The target was a MarR-family DNA-binding transcriptional regulator from Microbacterium: MHGYSGPVTERADLIDRIRAAWASSMPEMDTSPIDVWGRLNRTSALATAQIERLLADSGVSRSEFDVLCALARMDRPLRASEVTAETMLSGAATTKLTTRLESVGLLRRERSDRDGRAVQLSLTDAGRAVVEREMPRALAHDERLLDGFSPADRDALAGLLARLLANAQREI

The starting design was a 74-residue minibinder: SGDDEEDEIALAKLLKIMNFAYRSFLYDQPDASKETLDEFYDLYDDYNEAADAKDPEAIAEASEAFFKFVARFQ

The two are predicted to dock like this:
């Protein structure tokens, strides 16, 4: 009982109901981490779906957009493995996404000047145009999700999420 | 066929291990030289190209080279 007292209120969300159900079925289990992880995961899924809908007119997925943005912000040709380093993607995902983006003319492959072995990726004019068009729209969407947050709240949340990210990357 | 299924399962497991090793190196070596990072990125590119082609001998060679490289920085 003691981790949760009021599951059915006008303000209860799904995460509150999940914890209440666990408190009923397994009362000795501390489910308080779900308050954070459940809401983080749900918010991320909703935001991703919203960005996917926003990008539909440009014909790119969110992950493809992330690839284009990495190339734009690094402002030099990159290896596929460097694109992987600058995104949240796996190497396998990067390979598939860059192949598709090349096929639709948004990026190109080129050989390194040195010995021609290093294949590098760069934006085409069309790929840069997608970034220039969609990045302001994506930022405006992200800003709307932060509506009602004070600057201090935004700084505090960003700091806590950075600590959480560091923990997840270290995995002890 | 069963051989193809077993190869895909083994490849999927290796992909997870390689991705973990890749991210761990970048996290653990924030001050790596450009020369070190260039070799690291080239070796990971070699692995991903072999994996995409599903060439078992190339996969074994590229993954071994990658693990030998990162092991030097334990």
């Amino acid at each position: 009982m003691h981790g949760y007292s009021g599951p059915v209120t006008e303000r209860a969300d799904l995460i509150d109901r999940i914890r209440a159900a666990w408190a009923s079925s397994m009362p000795e289990m501390d489910t308080s981490p779900i308050d954070v992880w459940g809401r983080l995961n749900r918010t991320s899924a909703l935001a991703t779906a919203q960005i996917e809908r926003l990008l539909a007119d440009s014909g790119v997925s969110r992950s493809e957009f992330d690839v284009l943005c990495a190339l734009a912000r690094m402002d030099r040709p990159l290896r596929a493995s460097e694109v992987t380093a600058e995104t949240m993607l796996s190497g396998a995902a990067t390979t598939k996404l860059t192949t598709r983006l090349e096929s639709v003319g948004l990026l190109r492959r080129e050989r390194s000047d040195r010995d021609g072995r290093a294949v590098q990726l760069s934006l085409t004019d069309a790929g840069r145009a997608v970034v220039e068009r969609e990045m302001p729209r994506a930022l405006a969407h992200d800003e709307r999700l932060l509506d009602g947050f004070s600057p201090a709240d935004r700084d505090a949340l960003a700091g806590l999420l950075a600590r959480l990210l560091a923990n997840a990357q270290r995995e002890i | 066929s069963g051989d193809d299924e077993e190869d895909e399962i083994a490849l999927a497991k290796l992909l997870k291990i390689m991705n973990f090793a890749y991210r761990s190196f970048l996290y653990d070596q924030p001050d790596a030289s450009k020369e070190t990072l260039d070799e690291f990125y080239d070796l990971y590119d070699d692995y991903n190209e072999a994996a995409d082609a599903k060439d078992p001998e190339a996969i074994a060679e590229a993954s071994e080279a990658f693990f030998k490289f990162v092991a030097r920085f334990q």

The site centered on the target's helices and loops from R79 to T95, with another patch near its C-terminus. The binder's first helix lay against target T84 and A85 and reached the C-terminal patch, while its second helix ran past target R79, S81 and G91. All structures and outcomes here came from computation, and none was measured in the lab.

## Variant 1: Y22->F

Binder Y22, in the first helix, rested on target T84 and A85 and hydrogen-bonded to the backbone of S81 and A85. Changing it to phenylalanine brought a large predicted loss, and the binder could no longer be placed reliably. Phenylalanine lacks only the hydroxyl, so the starting design probably depended on those hydrogen bonds to settle into position.

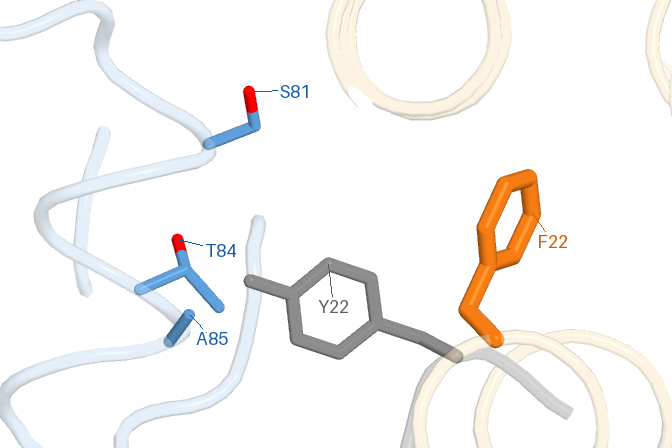
Binder Y22->F beside target S81, T84 and A85, with the old side chain gray, the new one orange and target residues blue. In every panel, a dashed line is a polar contact in that particular model; the text goes by what most predictions agree on, which may be fewer bonds.

## Variant 2: Y44->L and D45->E

In the binder's second helix, Y44 touched target S81 and G91, and D45 hydrogen-bonded to the side chain and backbone of S81. With both replaced, computed binding went down sharply, and no dependable pose emerged. Losing the ring or lengthening the acid could each have spoiled the fit.

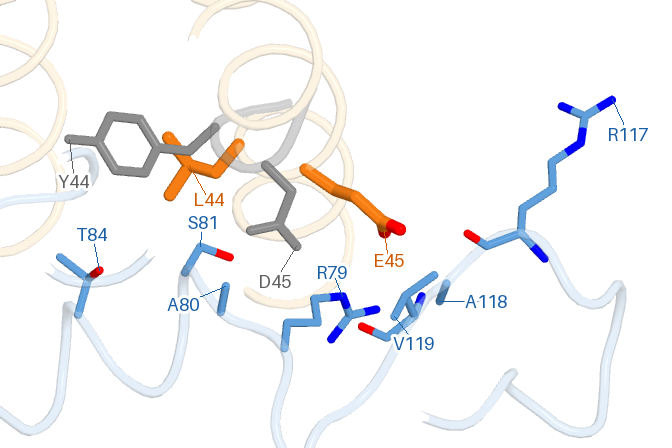
Binder Y44->L and D45->E, laid onto the earlier pose near target R79, S81, T84 and R117.

## Variant 3: D7->A and Y22->F

This variant changed binder D7, which had no consistent target contact, and removed the Y22 hydroxyl that bonded to the target backbone. It ranked far worse. Its placement was uncertain, as with Y22->F alone, so the alanine offered no evident rescue.

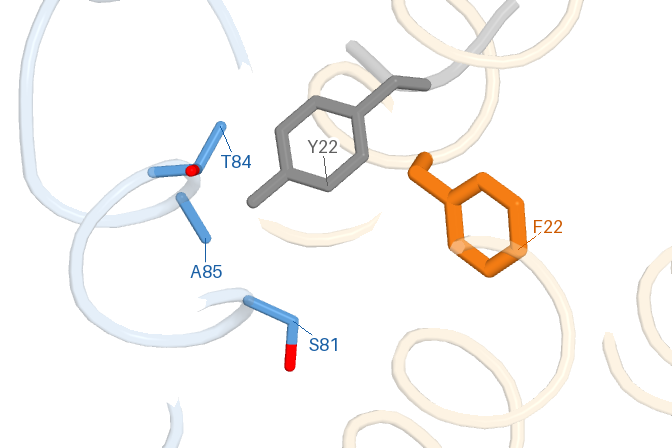
Binder Y22->F with target S81, T84 and A85.

## Variant 4: A21->Y and D52->Y

Tyrosines replaced binder A21, a first-helix residue with no regular target partner, and D52, which met target T95 from the second helix. The modelled interface deteriorated badly, leaving no reliable pose. Either bulky ring may have been hard to accommodate, but their effects could not be separated.

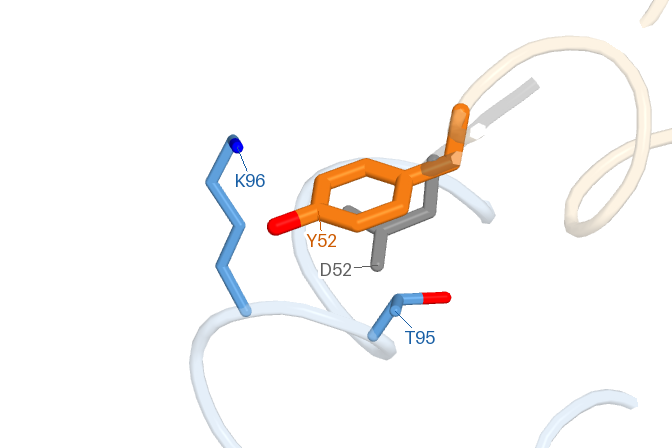
Binder D52->Y, superimposed on the earlier pose beside target T95 and K96.

## Variant 5: Y27->L

Binder Y27, in the first helix, lay against target Q169 and R170 and hydrogen-bonded to R170. With leucine there, computed binding was about unchanged, and the edit was not kept. Leucine only grazed Q169, which suggests that the tyrosine's contacts added little.

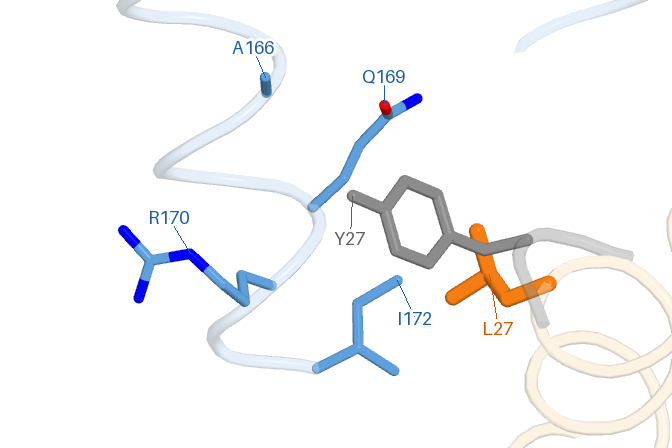
Binder Y27->L near target A166, Q169, R170 and I172.

## Variant 6: F20->H and Y22->F

Binder F20, in the first helix, made no lasting target contact, while Y22 held the backbone of target S81 and A85. Editing both gave a large predicted loss. No trustworthy pose was found, and the missing hydroxyl was again the likely cause in this background.

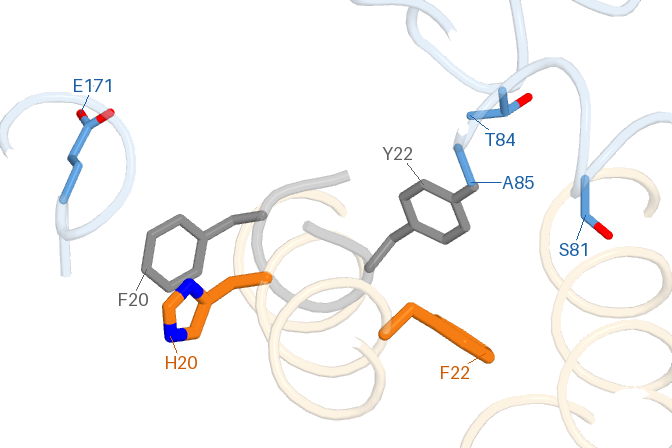
Binder F20->H and Y22->F with target S81, T84, A85 and E171.

## Variant 7: Y41->R

Binder Y41 stretched from the second helix across target R79, S81, E82 and A85, and its backbone hydrogen-bonded to S81. The arginine variant ranked far worse and had no well-defined placement. It probably suffered from losing a broad ring, from bringing a positive charge next to target R79, or from both.

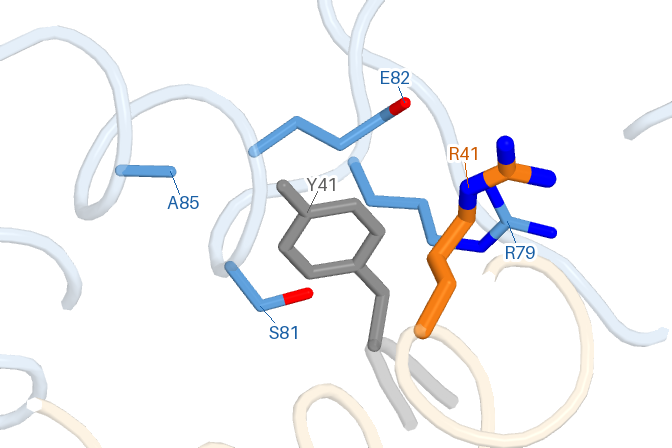
Binder Y41->R, laid onto the earlier pose among target R79, S81, E82 and A85.

## Variant 8: Y22->F and N48->D

Here the removal of binder Y22's backbone-binding hydroxyl came with an acid in place of N48, which touched target G91 from the second helix. Computed binding fell steeply, and the pose became uncertain. Since Y22->F alone had done the same, this revealed little about N48->D.

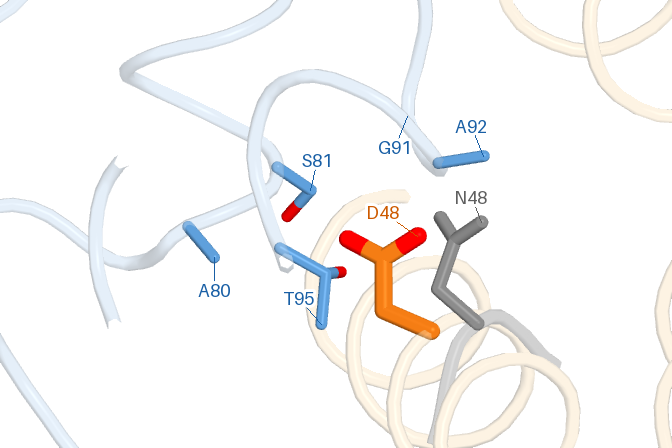
Binder N48->D, overlaid on the earlier pose near target S81, G91, A92 and T95.

## Variant 9: D45->N

Binder D45, a hydrogen-bonding partner of target S81, became a neutral amide of similar size. The result was a large predicted loss, with no reliable pose. A carboxylate can accept hydrogen bonds on both oxygens, which likely suited the serine's hydroxyl and backbone NH better than asparagine could.

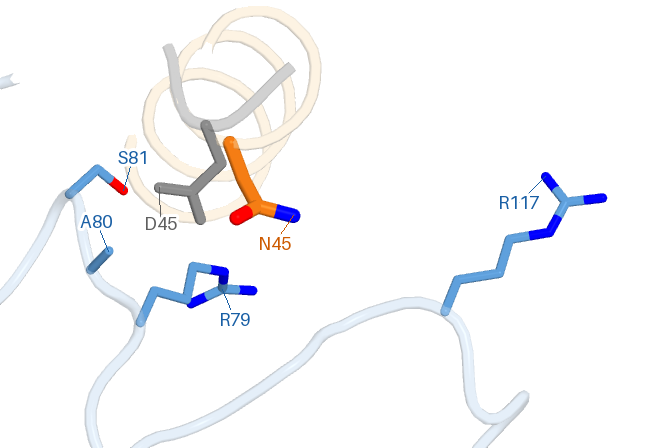
Binder D45->N, set on the earlier pose with target R79, A80, S81 and R117.

## Variant 10: L15->N and F20->H

In the binder's first helix, L15 only brushed target A92, and F20 had no stable target partner. With both made more polar, the modelled interface improved, and this variant replaced the start as the best design so far.

Binder N15 still only brushed A92, but H20 now rested against target I172. Binder N19 also met target S90, and binder Y44 gained a hydrogen bond to the backbone of target G91. The binder may have seated itself more closely, though neither edit could take the credit alone.

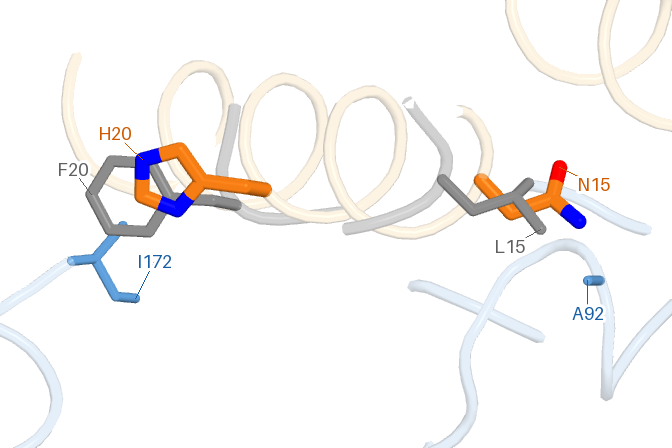
Binder L15->N and F20->H with target A92 and I172.

## Variant 11: Y22->I

With N15 and H20 carried forward, isoleucine replaced binder Y22 over target S81, T84 and A85. Computed binding went far down, and the binder had no dependable placement. A short, branched side chain presumably supplied neither the ring's flat surface nor the hydroxyl's bonds.

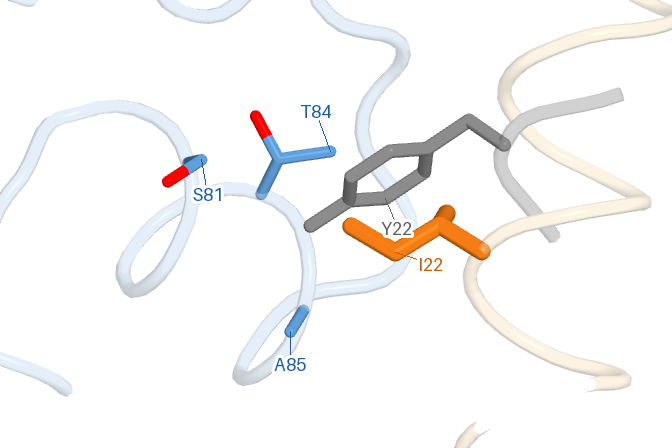
Binder Y22->I beside target S81, T84 and A85.

## Variant 12: D42->A

Binder D42, in the second helix, formed a salt bridge with target R79. The alanine variant ranked about the same and was set aside. A42 hardly reached R79, and binder D38 lost its own bridge to it, but binder D45 formed a new one. Neighboring acids seemed able to cover for one another.

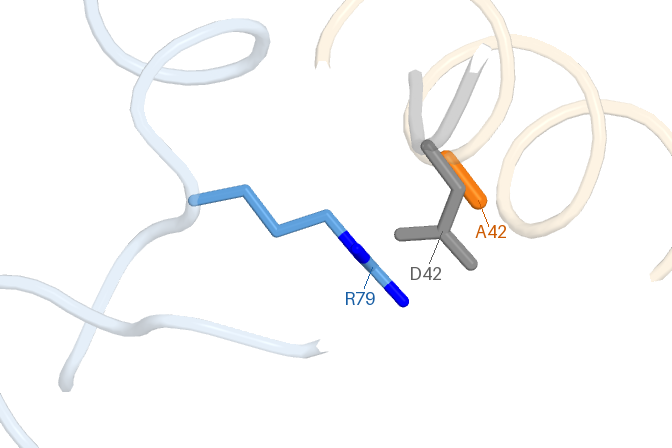
Binder D42->A next to target R79.

## Variant 13: Y44->T

Binder Y44 lay on target S81 and G91 and by now hydrogen-bonded to the G91 backbone. Threonine caused a large predicted loss. It still touched S81 but no longer G91, and the contacts of binder D38 and D45 shifted around target R79 and S81. The position apparently needed a long reach, consistent with the earlier variant containing Y44->L.

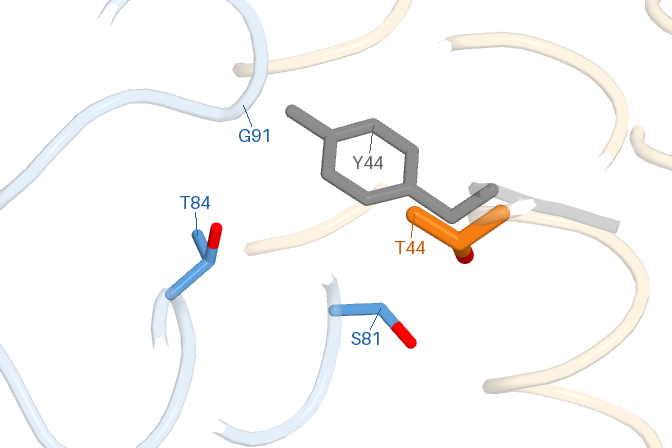
Binder Y44->T with target S81, T84 and G91.

## Variant 14: D52->T

Binder D52 sat against target T95. Swapping it for threonine left computed binding roughly level, so the best design so far stayed as it was. Threonine made the same contact, suggesting that the charge was not needed here.

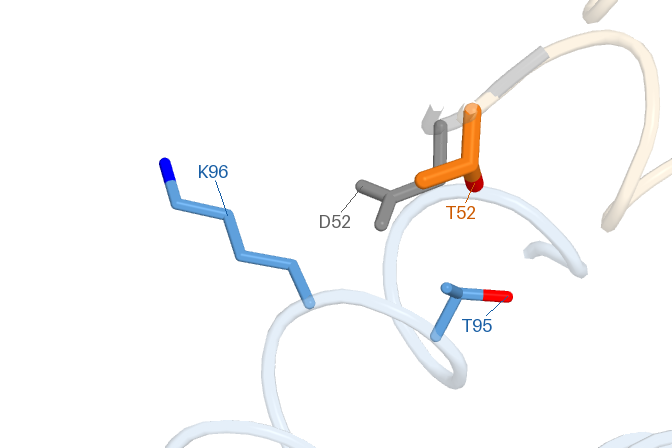
Binder D52->T near target T95 and K96.

## Variant 15: S24->K

Binder S24, in the first helix, made only glancing contact with target I172. Lysine produced a predicted gain and was carried forward. K24 lay against I172, as binder Y27 now did too, while H20 lost that contact. Lysine's long hydrocarbon stem probably covered the isoleucine better than serine could.

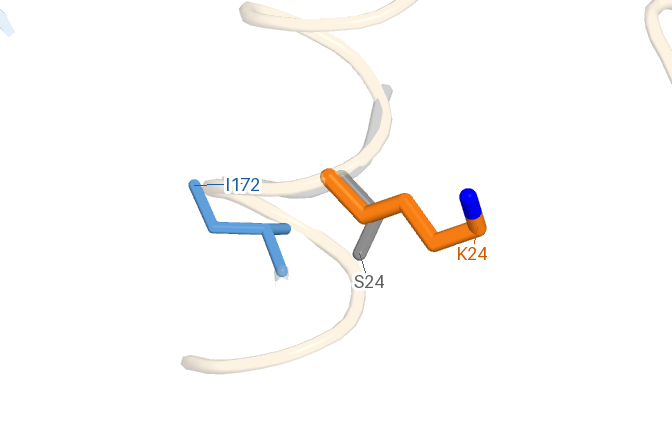
Binder S24->K beside target I172.

## Variant 16: L26->F

Binder L26 leaned on target A85 from the first helix. With phenylalanine there, computed binding went up, making this the best design so far. F26 also touched A85, while binder Y22 lost its hydrogen bond to that residue and Y41 lost contact with it. The larger ring may have covered A85 in their place, but the contacts did not clearly explain the gain.

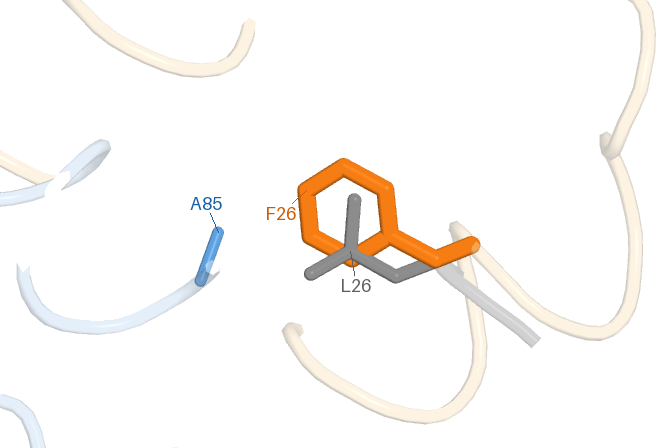
Binder L26->F with target A85.

## Variant 17: Y22->F and F26->L

Binder Y22 now touched target S81, T84 and A85 and hydrogen-bonded only to the S81 backbone, while F26 rested on A85. This variant removed the hydroxyl and restored the leucine. It ranked better, and both edits were kept.

F22 touched the same target residues without a hydrogen bond, L26 met A85, and binder Y41 regained its A85 contact. The sequence differed from variant 15 only by Y22->F, so an edit that had been very costly at the start was favorable here. Perhaps the edits at 15, 20 and 24 held the binder in place well enough for the ring alone to serve, although the contacts did not show why it ranked above tyrosine.

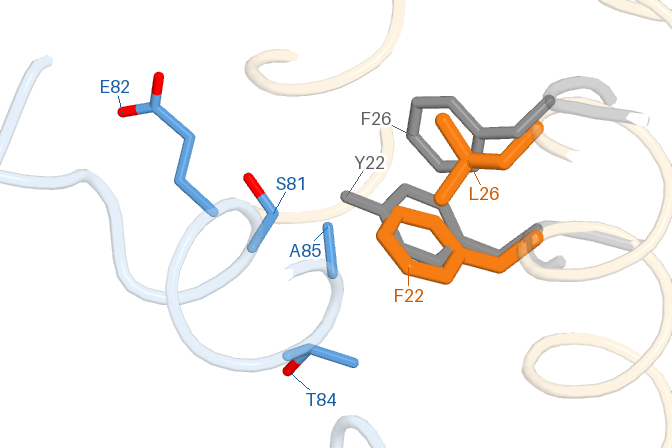
Binder Y22->F and F26->L with target S81, E82, T84 and A85.

## The resulting design

Variant 17 was the best overall, with a large predicted gain over the start. It carried L15->N, F20->H, Y22->F and S24->K: SGDDEEDEIALAKLNKIMNHAFRKFLYDQPDASKETLDEFYDLYDDYNEAADAKDPEAIAEASEAFFKFVARFQ

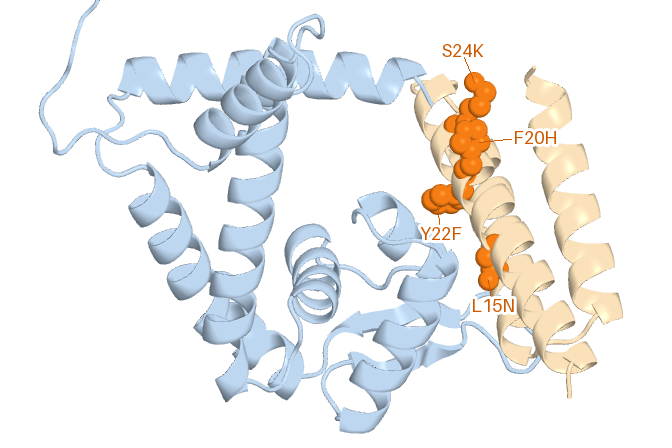
The whole final complex, with the target pale blue, the binder pale orange and side chains that differ from the start as orange spheres.

In this confidently modelled complex, binder R23 hydrogen-bonded to the backbone of target T84, T87 and L89, and binder D46 formed a salt bridge with target R117. Neither position was varied, so their importance remained untested.

The predictions favor a binder that surrounds target S81 through A85 with aromatic rings at 22, 41 and 44, with Y44 reaching target G91 and an aspartate at 45 hydrogen-bonding to target S81. They also favor a long side chain such as lysine at 24 against target I172, along with the N15 and H20 pair. Position 26 suited leucine or phenylalanine against target A85, while 27, 42 and 52 each tolerated a substitution.

The changes to avoid, by these predictions, are isoleucine at binder position 22, arginine at 41, a short side chain at 44, a neutral amide at 45, and tyrosines at 21 and 52 together. At 22 they favor tyrosine in the starting context, and phenylalanine once N15, H20 and K24 are in place.